The target is an HPt domain-containing protein from Roseobacteraceae.

Target sequence: MINSAGDTVVDGNAFREVIEIAHQMQGSSAVSELLRLSAALLEHCAYELARSDTRGQVSRIILISAELERMARDAAVQ

Starting nanobody, numbered sequentially along the chain: QVQLQESGGGLVQPGGSLRLSCAASGTTVSKNIMGWYRQAPGKERELVASIFQSGNIRYAESVEGRFTISRDNVKNTLYLQMNSLKPEDTAMYYCRDFTLDSWGQGTQVTVSS

Here is the predicted structure of the unmutated complex.
């Protein structure tokens, strides 16, 4: 869904469906996969913020995303 | 101390090309999330290109297909190749290290006949 400024708009039902899908991820690799998904979501969040944020607020989200990727790799070797 | 130094700006005719460089010290360009912004007179600063830790590259719609961001890990330098330049690309261009929240001082690009 795209609004008049060309931005994608996600309604609340779609958001809840994403959360429900995540709750259904199970098994030995689920932790690594969920961490990787979370890192990817934060990377996109950082990009959208960076389009307007010149004061450095985006760097914190970037560092958190990088940490989640590291944790995902560590979880994958178990 | 992080320092970012832009160079490569100048005056160019419409349709021309320029390559901007951002030489970095006190930070590692290959490990950090980096980007290029521009600011035209009377306008807000705009993100035009970024390269993320995942390797993902994102461009503003207005420059996609014409600008290319890249980096040279040996020289610790970020680049912006700007092709098919238009008068509306006229702006001060800034390098930013998002990971350390640092800015360069900018280099002027002017596109006019």
């Amino acid at each position: 869904m795209i609004n008049s400024a060309g931005d994608t708009v996600v309604d609340g039902n779609a958001f809840r469906e994403v959360i429900e899908i995540a709750h259904q991820m199970q098994g030995s690799s689920a932790v690594s996969e969920l961490l990787r998904l979370s890192a990817a979501l934060l990377e996109h969040c950082a990009y959208e913020l960076a389009r307007s944020d010149t004061r450095g607020q985006v760097s914190r989200i970037i560092l958190i995303s990088a940490e989640l990727e590291r944790m995902a790799r560590d979880a994958a070797v178990q | 101390q992080v320092q970012l130094q832009e160079s490569g700006g100048g005056l160019v005719q419409p349709g021309g090309s320029l390559r901007l460089s951002c030489a970095a010290s006190g930070t590692t360009v290959s490990k950090n999330i980096m980007g290029w912004y521009r600011q035209a007179p009377g306008k807000e600063r705009e993100l035009v290109a970024s390269i993320f830790q995942s390797g993902n590259i994102r461009y503003a719609e207005s420059v996609e297909g014409r600008f290319t961001i890249s980096r040279d890990n040996v020289k610790n330098t970020l680049y912006l190749q700007m092709n098919s330049l238009k008068p509306e690309d006229t702006a001060m261009y800034y390098c930013r290290d998002f990971t350390l929240d640092s800015w360069g001082q900018g280099t002027q690009v002017t596109v006019s006949s």

All structures and changes in binding described here are computed predictions, not measurements.

Is F52Q + D101Q predicted to improve on the starting design, our current lead?

Prediction: No, it is a step backward. The binder's Phe52, in CDR2, rests against the target's Glu43 and Tyr47, while its Asp101, in CDR3, touches target Gly56. The variant cannot be placed reliably, so its contacts are unknown, though losing an aromatic partner for the tyrosine is a plausible cost.

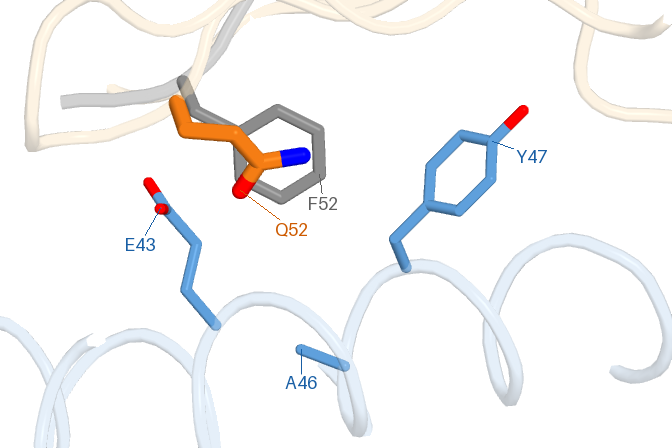
F52Q near target Glu43 and Tyr47, with the old side chain gray, the new one orange and target residues blue. These views use one predicted model apiece and draw its polar contacts as dashes; the text follows the consensus of the predictions, so the two can differ.

Is S54K + R96H predicted to make the binder less effective?

Prediction: Yes, much less effective. The binder's Ser54 hydrogen-bonds to target Glu43, and its Arg96 lies against target Thr54. Lysine could in principle pair with the glutamate, but no dependable pose emerges. It may be too long to replace serine, or histidine too short to replace arginine.

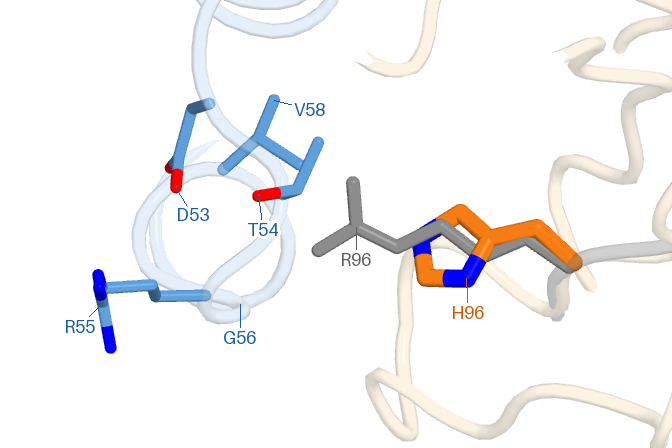
R96H, overlaid on the earlier pose, near target Thr54 and Gly56.

Should we expect F52Y + R58T to boost binding?

Prediction: No, expect a steep decline. The binder's Arg58 hydrogen-bonds to target His44 and, like its Phe52, contacts target Tyr47. Tyrosine keeps the ring at position 52, but threonine probably lacks arginine's reach. With the variant's placement uncertain, neither mutation can be singled out.

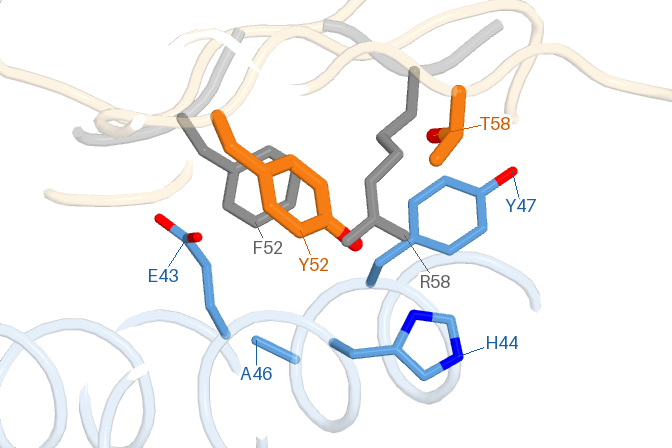
F52Y and R58T near target Glu43, His44 and Tyr47.

Is S50Y + R58E predicted to bind more tightly or more loosely than the current lead?

Prediction: More loosely. The binder's Ser50 only grazes target Tyr47, and a bulky ring could crowd that spot. Glutamate at binder position 58 reverses the charge and cannot donate a hydrogen bond as arginine does. The model settles on no pose that could test either idea.

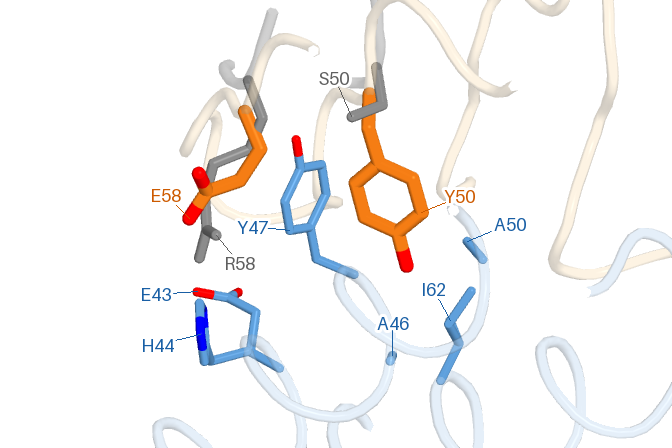
R58E and S50Y near target His44, Tyr47 and Ala50.

Is N56K + R96T a predicted improvement on the current lead?

Prediction: No, it is a setback. The binder's Asn56 supplies another hydrogen bond to target Glu43, and its Arg96 reaches target Thr54. The new contacts are unresolved, but again a lysine offered to the glutamate does not rescue a variant lacking Arg96.

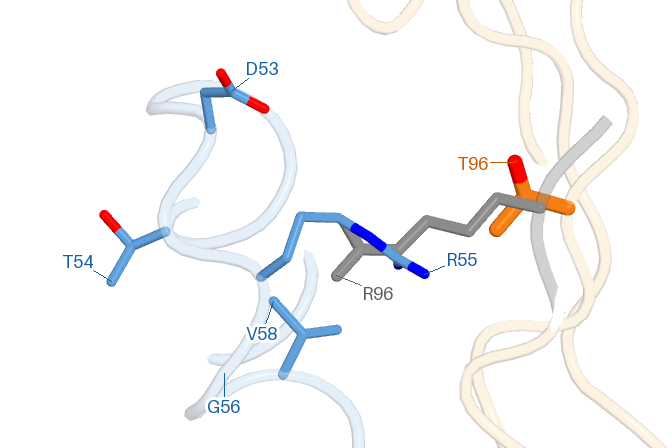
R96T near target Thr54 and Gly56.

Does R58L + D101A weaken the binder in the model?

Prediction: Yes, greatly. Leucine cannot reproduce the hydrogen bond from binder Arg58 to target His44, and alanine trims the side chain that meets target Gly56. No trustworthy pose results, perhaps because both sites need polar groups.

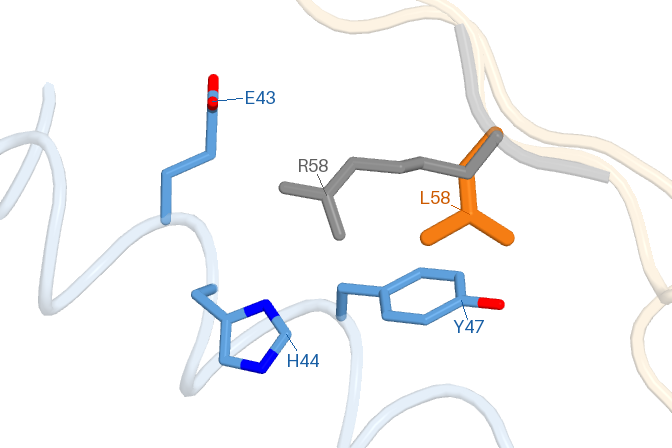
R58L, overlaid on the earlier pose, near target His44 and Tyr47.

Is a gain in binding expected from S54Y + N56E + D101S?

Prediction: No, expect a large drop. Both binder residues that hydrogen-bond to target Glu43 are replaced, one by a large ring and one by a like charge, and the residue beside target Gly56 shrinks. Crowding and repulsion are reasonable guesses, since the complex is too uncertain to read.

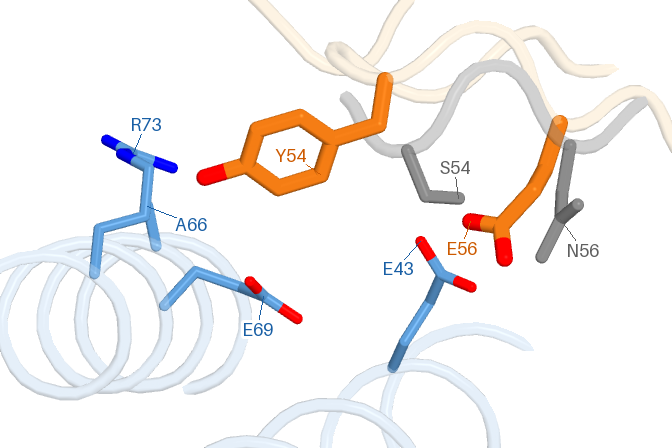
S54Y and N56E, overlaid on the earlier pose, near target Glu43, Ala66 and Glu69.

Does V29F + I33D tighten or loosen predicted binding?

Prediction: It tightens it. In the binder's CDR1, position 29 has no lasting target contact before or after, and Asp33 sits against target Ile62 as Ile33 did. The contacts do not explain the gain, although an effect on loop shape is possible. This variant becomes the current lead.

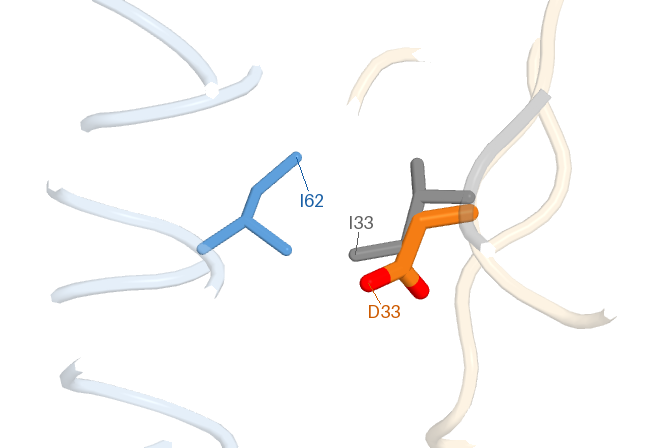
I33D beside target Ile62.

Does the model favor D33L + T99L over the current lead?

Prediction: No, it is a step backward. The binder's Leu33 still contacts target Ile62. Its Leu99 settles against target Leu63, where threonine had only brushed Ser59, Ile62 and Leu63. Matching hydrophobic side chains looks attractive but does not pay here, and the contacts do not show why.

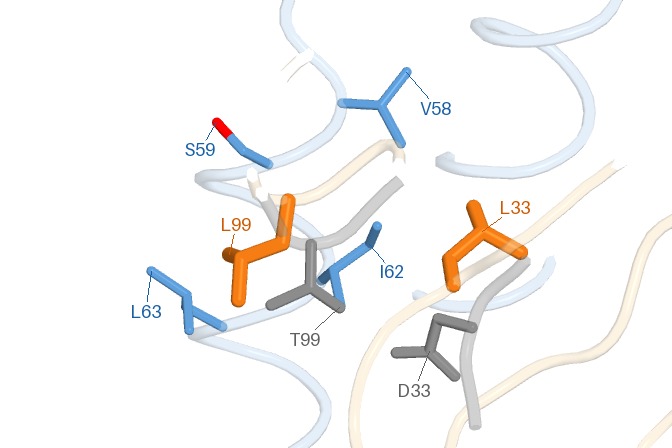
T99L and D33L near target Ser59, Ile62 and Leu63.

Is the binder predicted to be less effective with R58F + D101Y?

Prediction: Yes, far less. Phenylalanine might stack on target Tyr47, but it gives up the hydrogen bond from binder Arg58 to target His44. Tyrosine adds bulk where binder Asp101 now just skims target Gly56. The model finds no convincing arrangement for the pair.

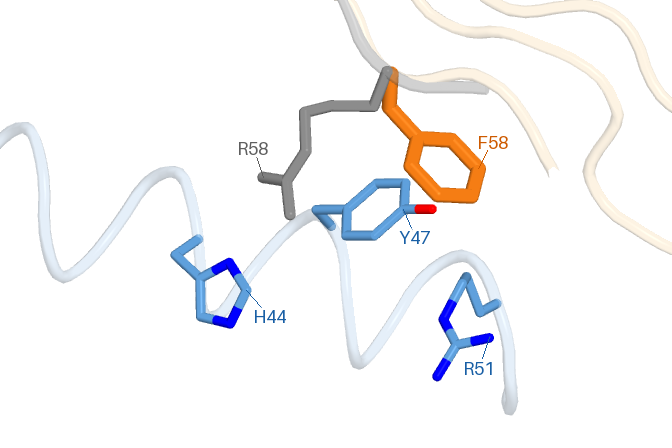
R58F, overlaid on the earlier pose, near target His44, Tyr47 and Arg51.

Should we expect F52D + D101E to strengthen binding?

Prediction: No, expect a decline. The binder's longer Glu101 contacts target Gly56 and Ser59 and hydrogen-bonds to the latter's backbone. However, its Asp52 loses the ring's contact with target Tyr47 and puts a negative charge beside target Glu43, which also loses its hydrogen bond from binder Ser54. The damage around Glu43 probably outweighs the added contacts.

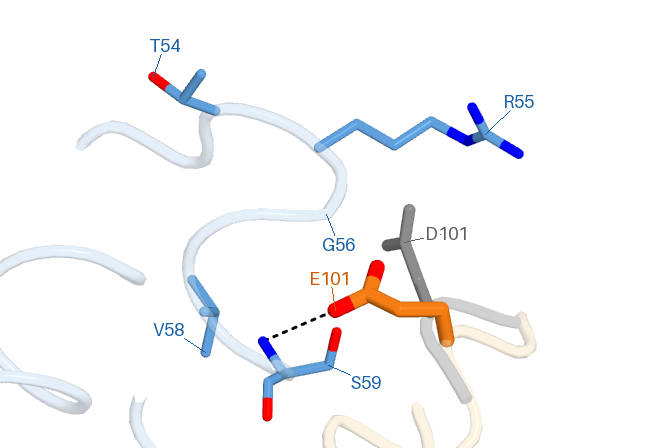
D101E near target Gly56, Val58 and Ser59.

Is Q53H + L100S predicted to hold the target more tightly or more loosely?

Prediction: More tightly. The binder's Gln53 hardly reached target Ala66, whereas His53 nestles against the target's Ile62, Ser65 and Ala66 and hydrogen-bonds to Glu43 and Ser65. Binder Ser100 lightly touches target Ser59, where leucine had no consistent contact.

Elsewhere, the binder gains backbone hydrogen bonds from Ser54 to target Glu43 and between Phe98 and target Ser59, and its Thr99 meets target Leu63. A polar ring seems well suited to this partly polar patch, though the two mutations are not tested separately. Both enter the current lead.

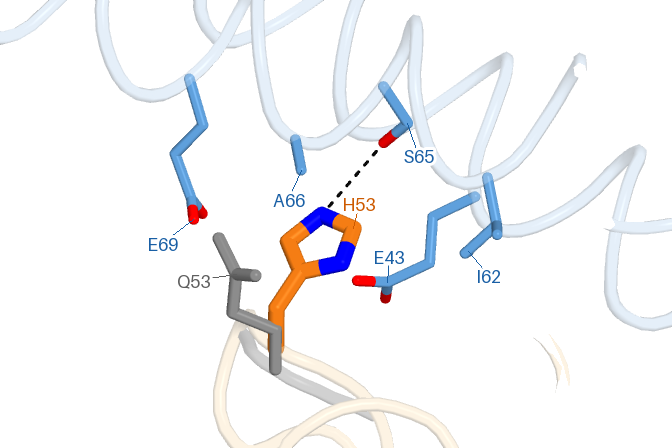
Q53H near target Glu43, Ile62, Ser65 and Ala66.

Is N32G + D33S predicted to be an improvement?

Prediction: No, it is roughly equal. Binder position 32 stays clear of the target. Binder Ser33 keeps the contact with target Ile62 and removes a negative charge near target Glu43, but the backbone hydrogen bond from binder Ser54 to Glu43 disappears. These effects may cancel, and the current lead stays.

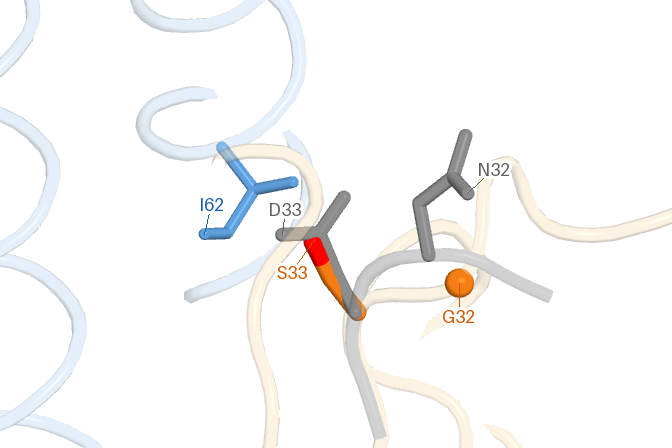
D33S and N32G near target Ile62.

Does K31E + N32G + T99D make the modelled binder less effective?

Prediction: No, more effective. The binder's Lys31 had no stable contact, but Glu31 rests on target Ala66 and forms a salt bridge with target Arg70. Binder Gly32 makes no steady contact, and Asp99 meets target Leu63 as threonine did. The new charge pair is the likeliest explanation, outweighing the lost backbone hydrogen bond from binder Ser54 to target Glu43. All three mutations are carried forward.

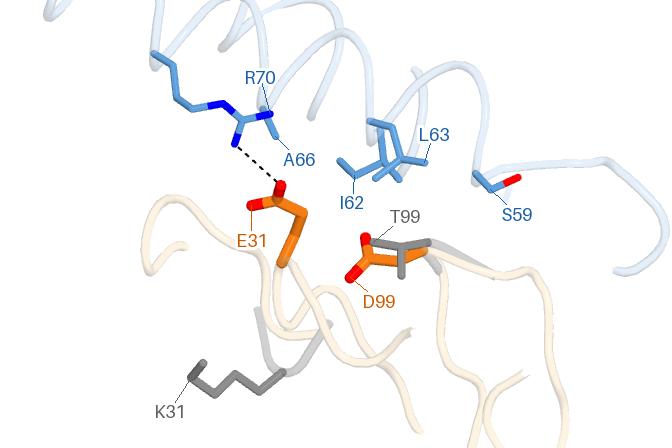
T99D and K31E near target Leu63, Ala66 and Arg70.

Should we expect a boost from H53Q + F98L?

Prediction: No, expect a sharp fall. Back at binder position 53, glutamine loses histidine's contacts with target Ile62, Ser65 and Ala66. Binder Leu98 touches target Val58 and Ile62 but lacks phenylalanine's contact with Ala50 and backbone hydrogen bond with Ser59. Binder Glu31 also leaves target Ala66 and Arg70, and binder Tyr37 leaves target Thr54. Such scattered losses suggest that the rings help seat the whole nanobody.

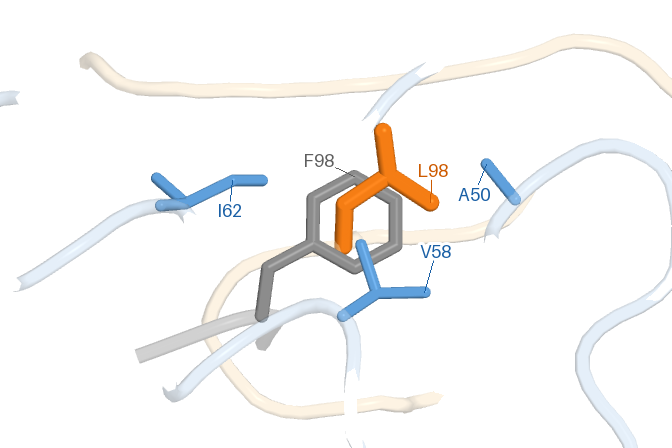
F98L near target Ala50, Val58 and Ile62.

Is predicted binding tighter or looser with D33I + F52N + H53G?

Prediction: Much looser. All three binder positions contact target Ile62 in the current lead. Isoleucine removes a like charge near target Glu43, but asparagine and glycine strip out the rings that cover target Tyr47, Ser65 and Ala66. That lost surface may be why no clear pose survives.

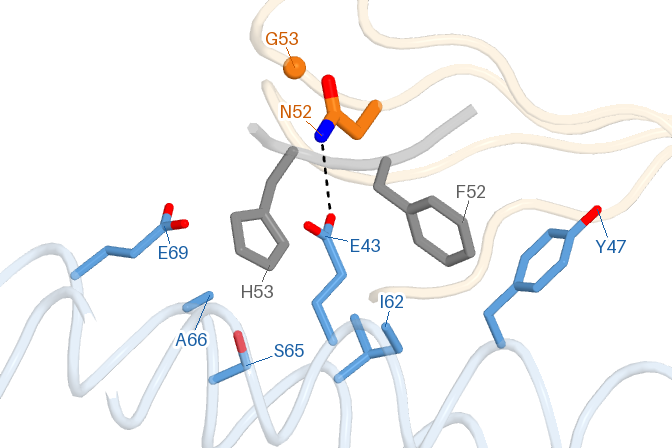
F52N and H53G near target Tyr47, Ile62, Ser65 and Ala66.

Is R58W + R96S predicted to surpass the current lead?

Prediction: No, it falls far behind. The binder's Arg58 still hydrogen-bonds to target His44, and its Arg96 now does so to the backbone of target Gly56. The variant's placement is unreliable; rigid tryptophan and short serine may be poor substitutes for long, flexible donors.

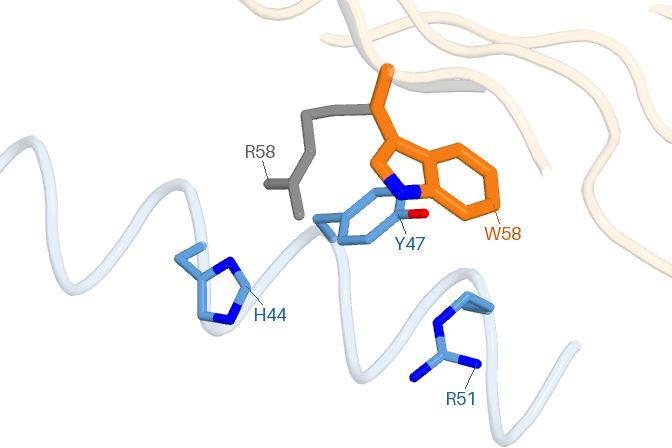
R58W, overlaid on the earlier pose, near target His44, Tyr47 and Arg51.

Does R58K + F98M + D101L reduce the binder's predicted effectiveness?

Prediction: Yes, severely. The binder's Asp101 now contacts target Gln57 and hydrogen-bonds to the backbone of target Val58 and Ser59 and to the serine side chain, bonds that a leucine side chain cannot make. Lysine keeps only part of Arg58's chemistry beside target His44, and methionine removes the ring beside target Ala50 and Val58. Without a credible pose, the loss cannot be apportioned.

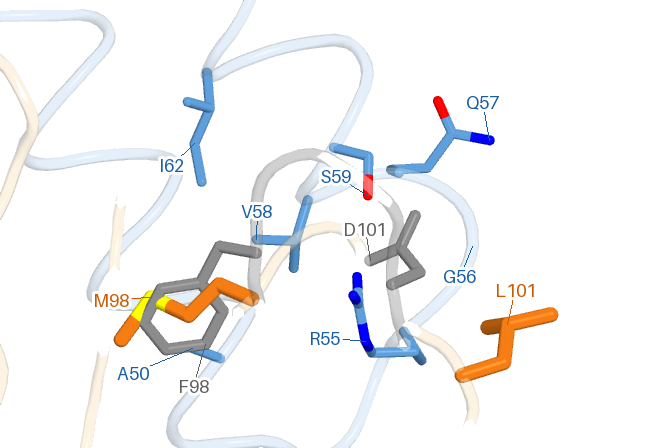
F98M and D101L near target Ala50, Gln57, Val58 and Ser59.

Can we expect stronger binding from F52N + S54G?

Prediction: No, expect a large decline. The binder gives up the ring touching target Glu43, Tyr47 and Ile62, along with the hydroxyl that hydrogen-bonds to Glu43. The new contacts cannot be established, but the result fits a need for both packing and hydrogen bonding here.

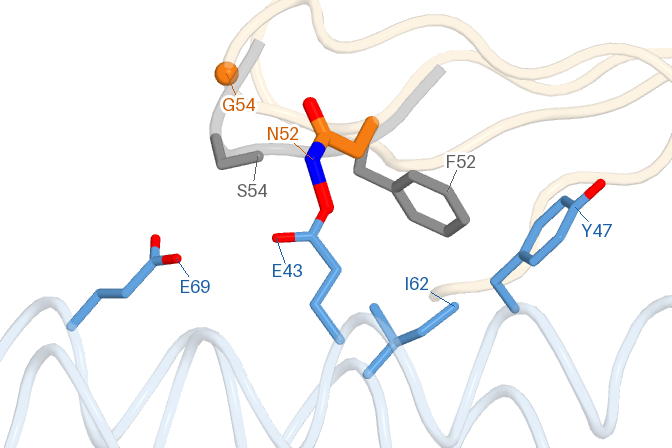
F52N and S54G near target Glu43, Tyr47 and Ile62.

The best design overall carries V29F + K31E + N32G + I33D + Q53H + T99D + L100S. It is predicted to bind far better than the start, with a confidently modelled interface.

Final sequence: QVQLQESGGGLVQPGGSLRLSCAASGTTFSEGDMGWYRQAPGKERELVASIFHSGNIRYAESVEGRFTISRDNVKNTLYLQMNSLKPEDTAMYYCRDFDSDSWGQGTQVTVSS

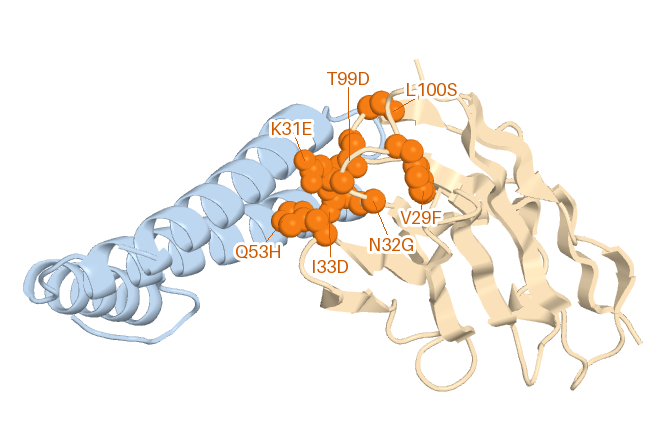
The final complex, with the target pale blue, the binder pale orange and side chains that differ from the start as orange spheres.

For this target, the predictions favor keeping the binder's CDR2 core: aromatic Phe52 against target Tyr47 and Ile62, small hydrogen-bond donors Ser54 and Asn56 at target Glu43, and Arg58 reaching target His44. In CDR3 they favor Phe98 against target Ala50 and Val58, with Arg96 and Asp101 hydrogen-bonding to the target backbone between Gly56 and Ser59. The framework residues Tyr37, Leu47 and Trp103, never mutated here, add contacts around target Tyr47, Ala50, Arg51 and Thr54.

The clearest favored additions are a polar ring at binder position 53, against target Ser65 and Ala66, and an acid at binder position 31, facing target Arg70. Binder position 33 appears to accept a small polar residue, either aspartate or serine.

The predictions discourage removing the rings at binder positions 52, 53 and 98, putting acids at 52 or 56 beside target Glu43, and assuming that extra hydrophobic contact will help. Every variant replacing binder Arg58, Arg96 or Asp101 also fares worse. Because mutations always come in groups, these preferences remain inferences rather than isolated effects.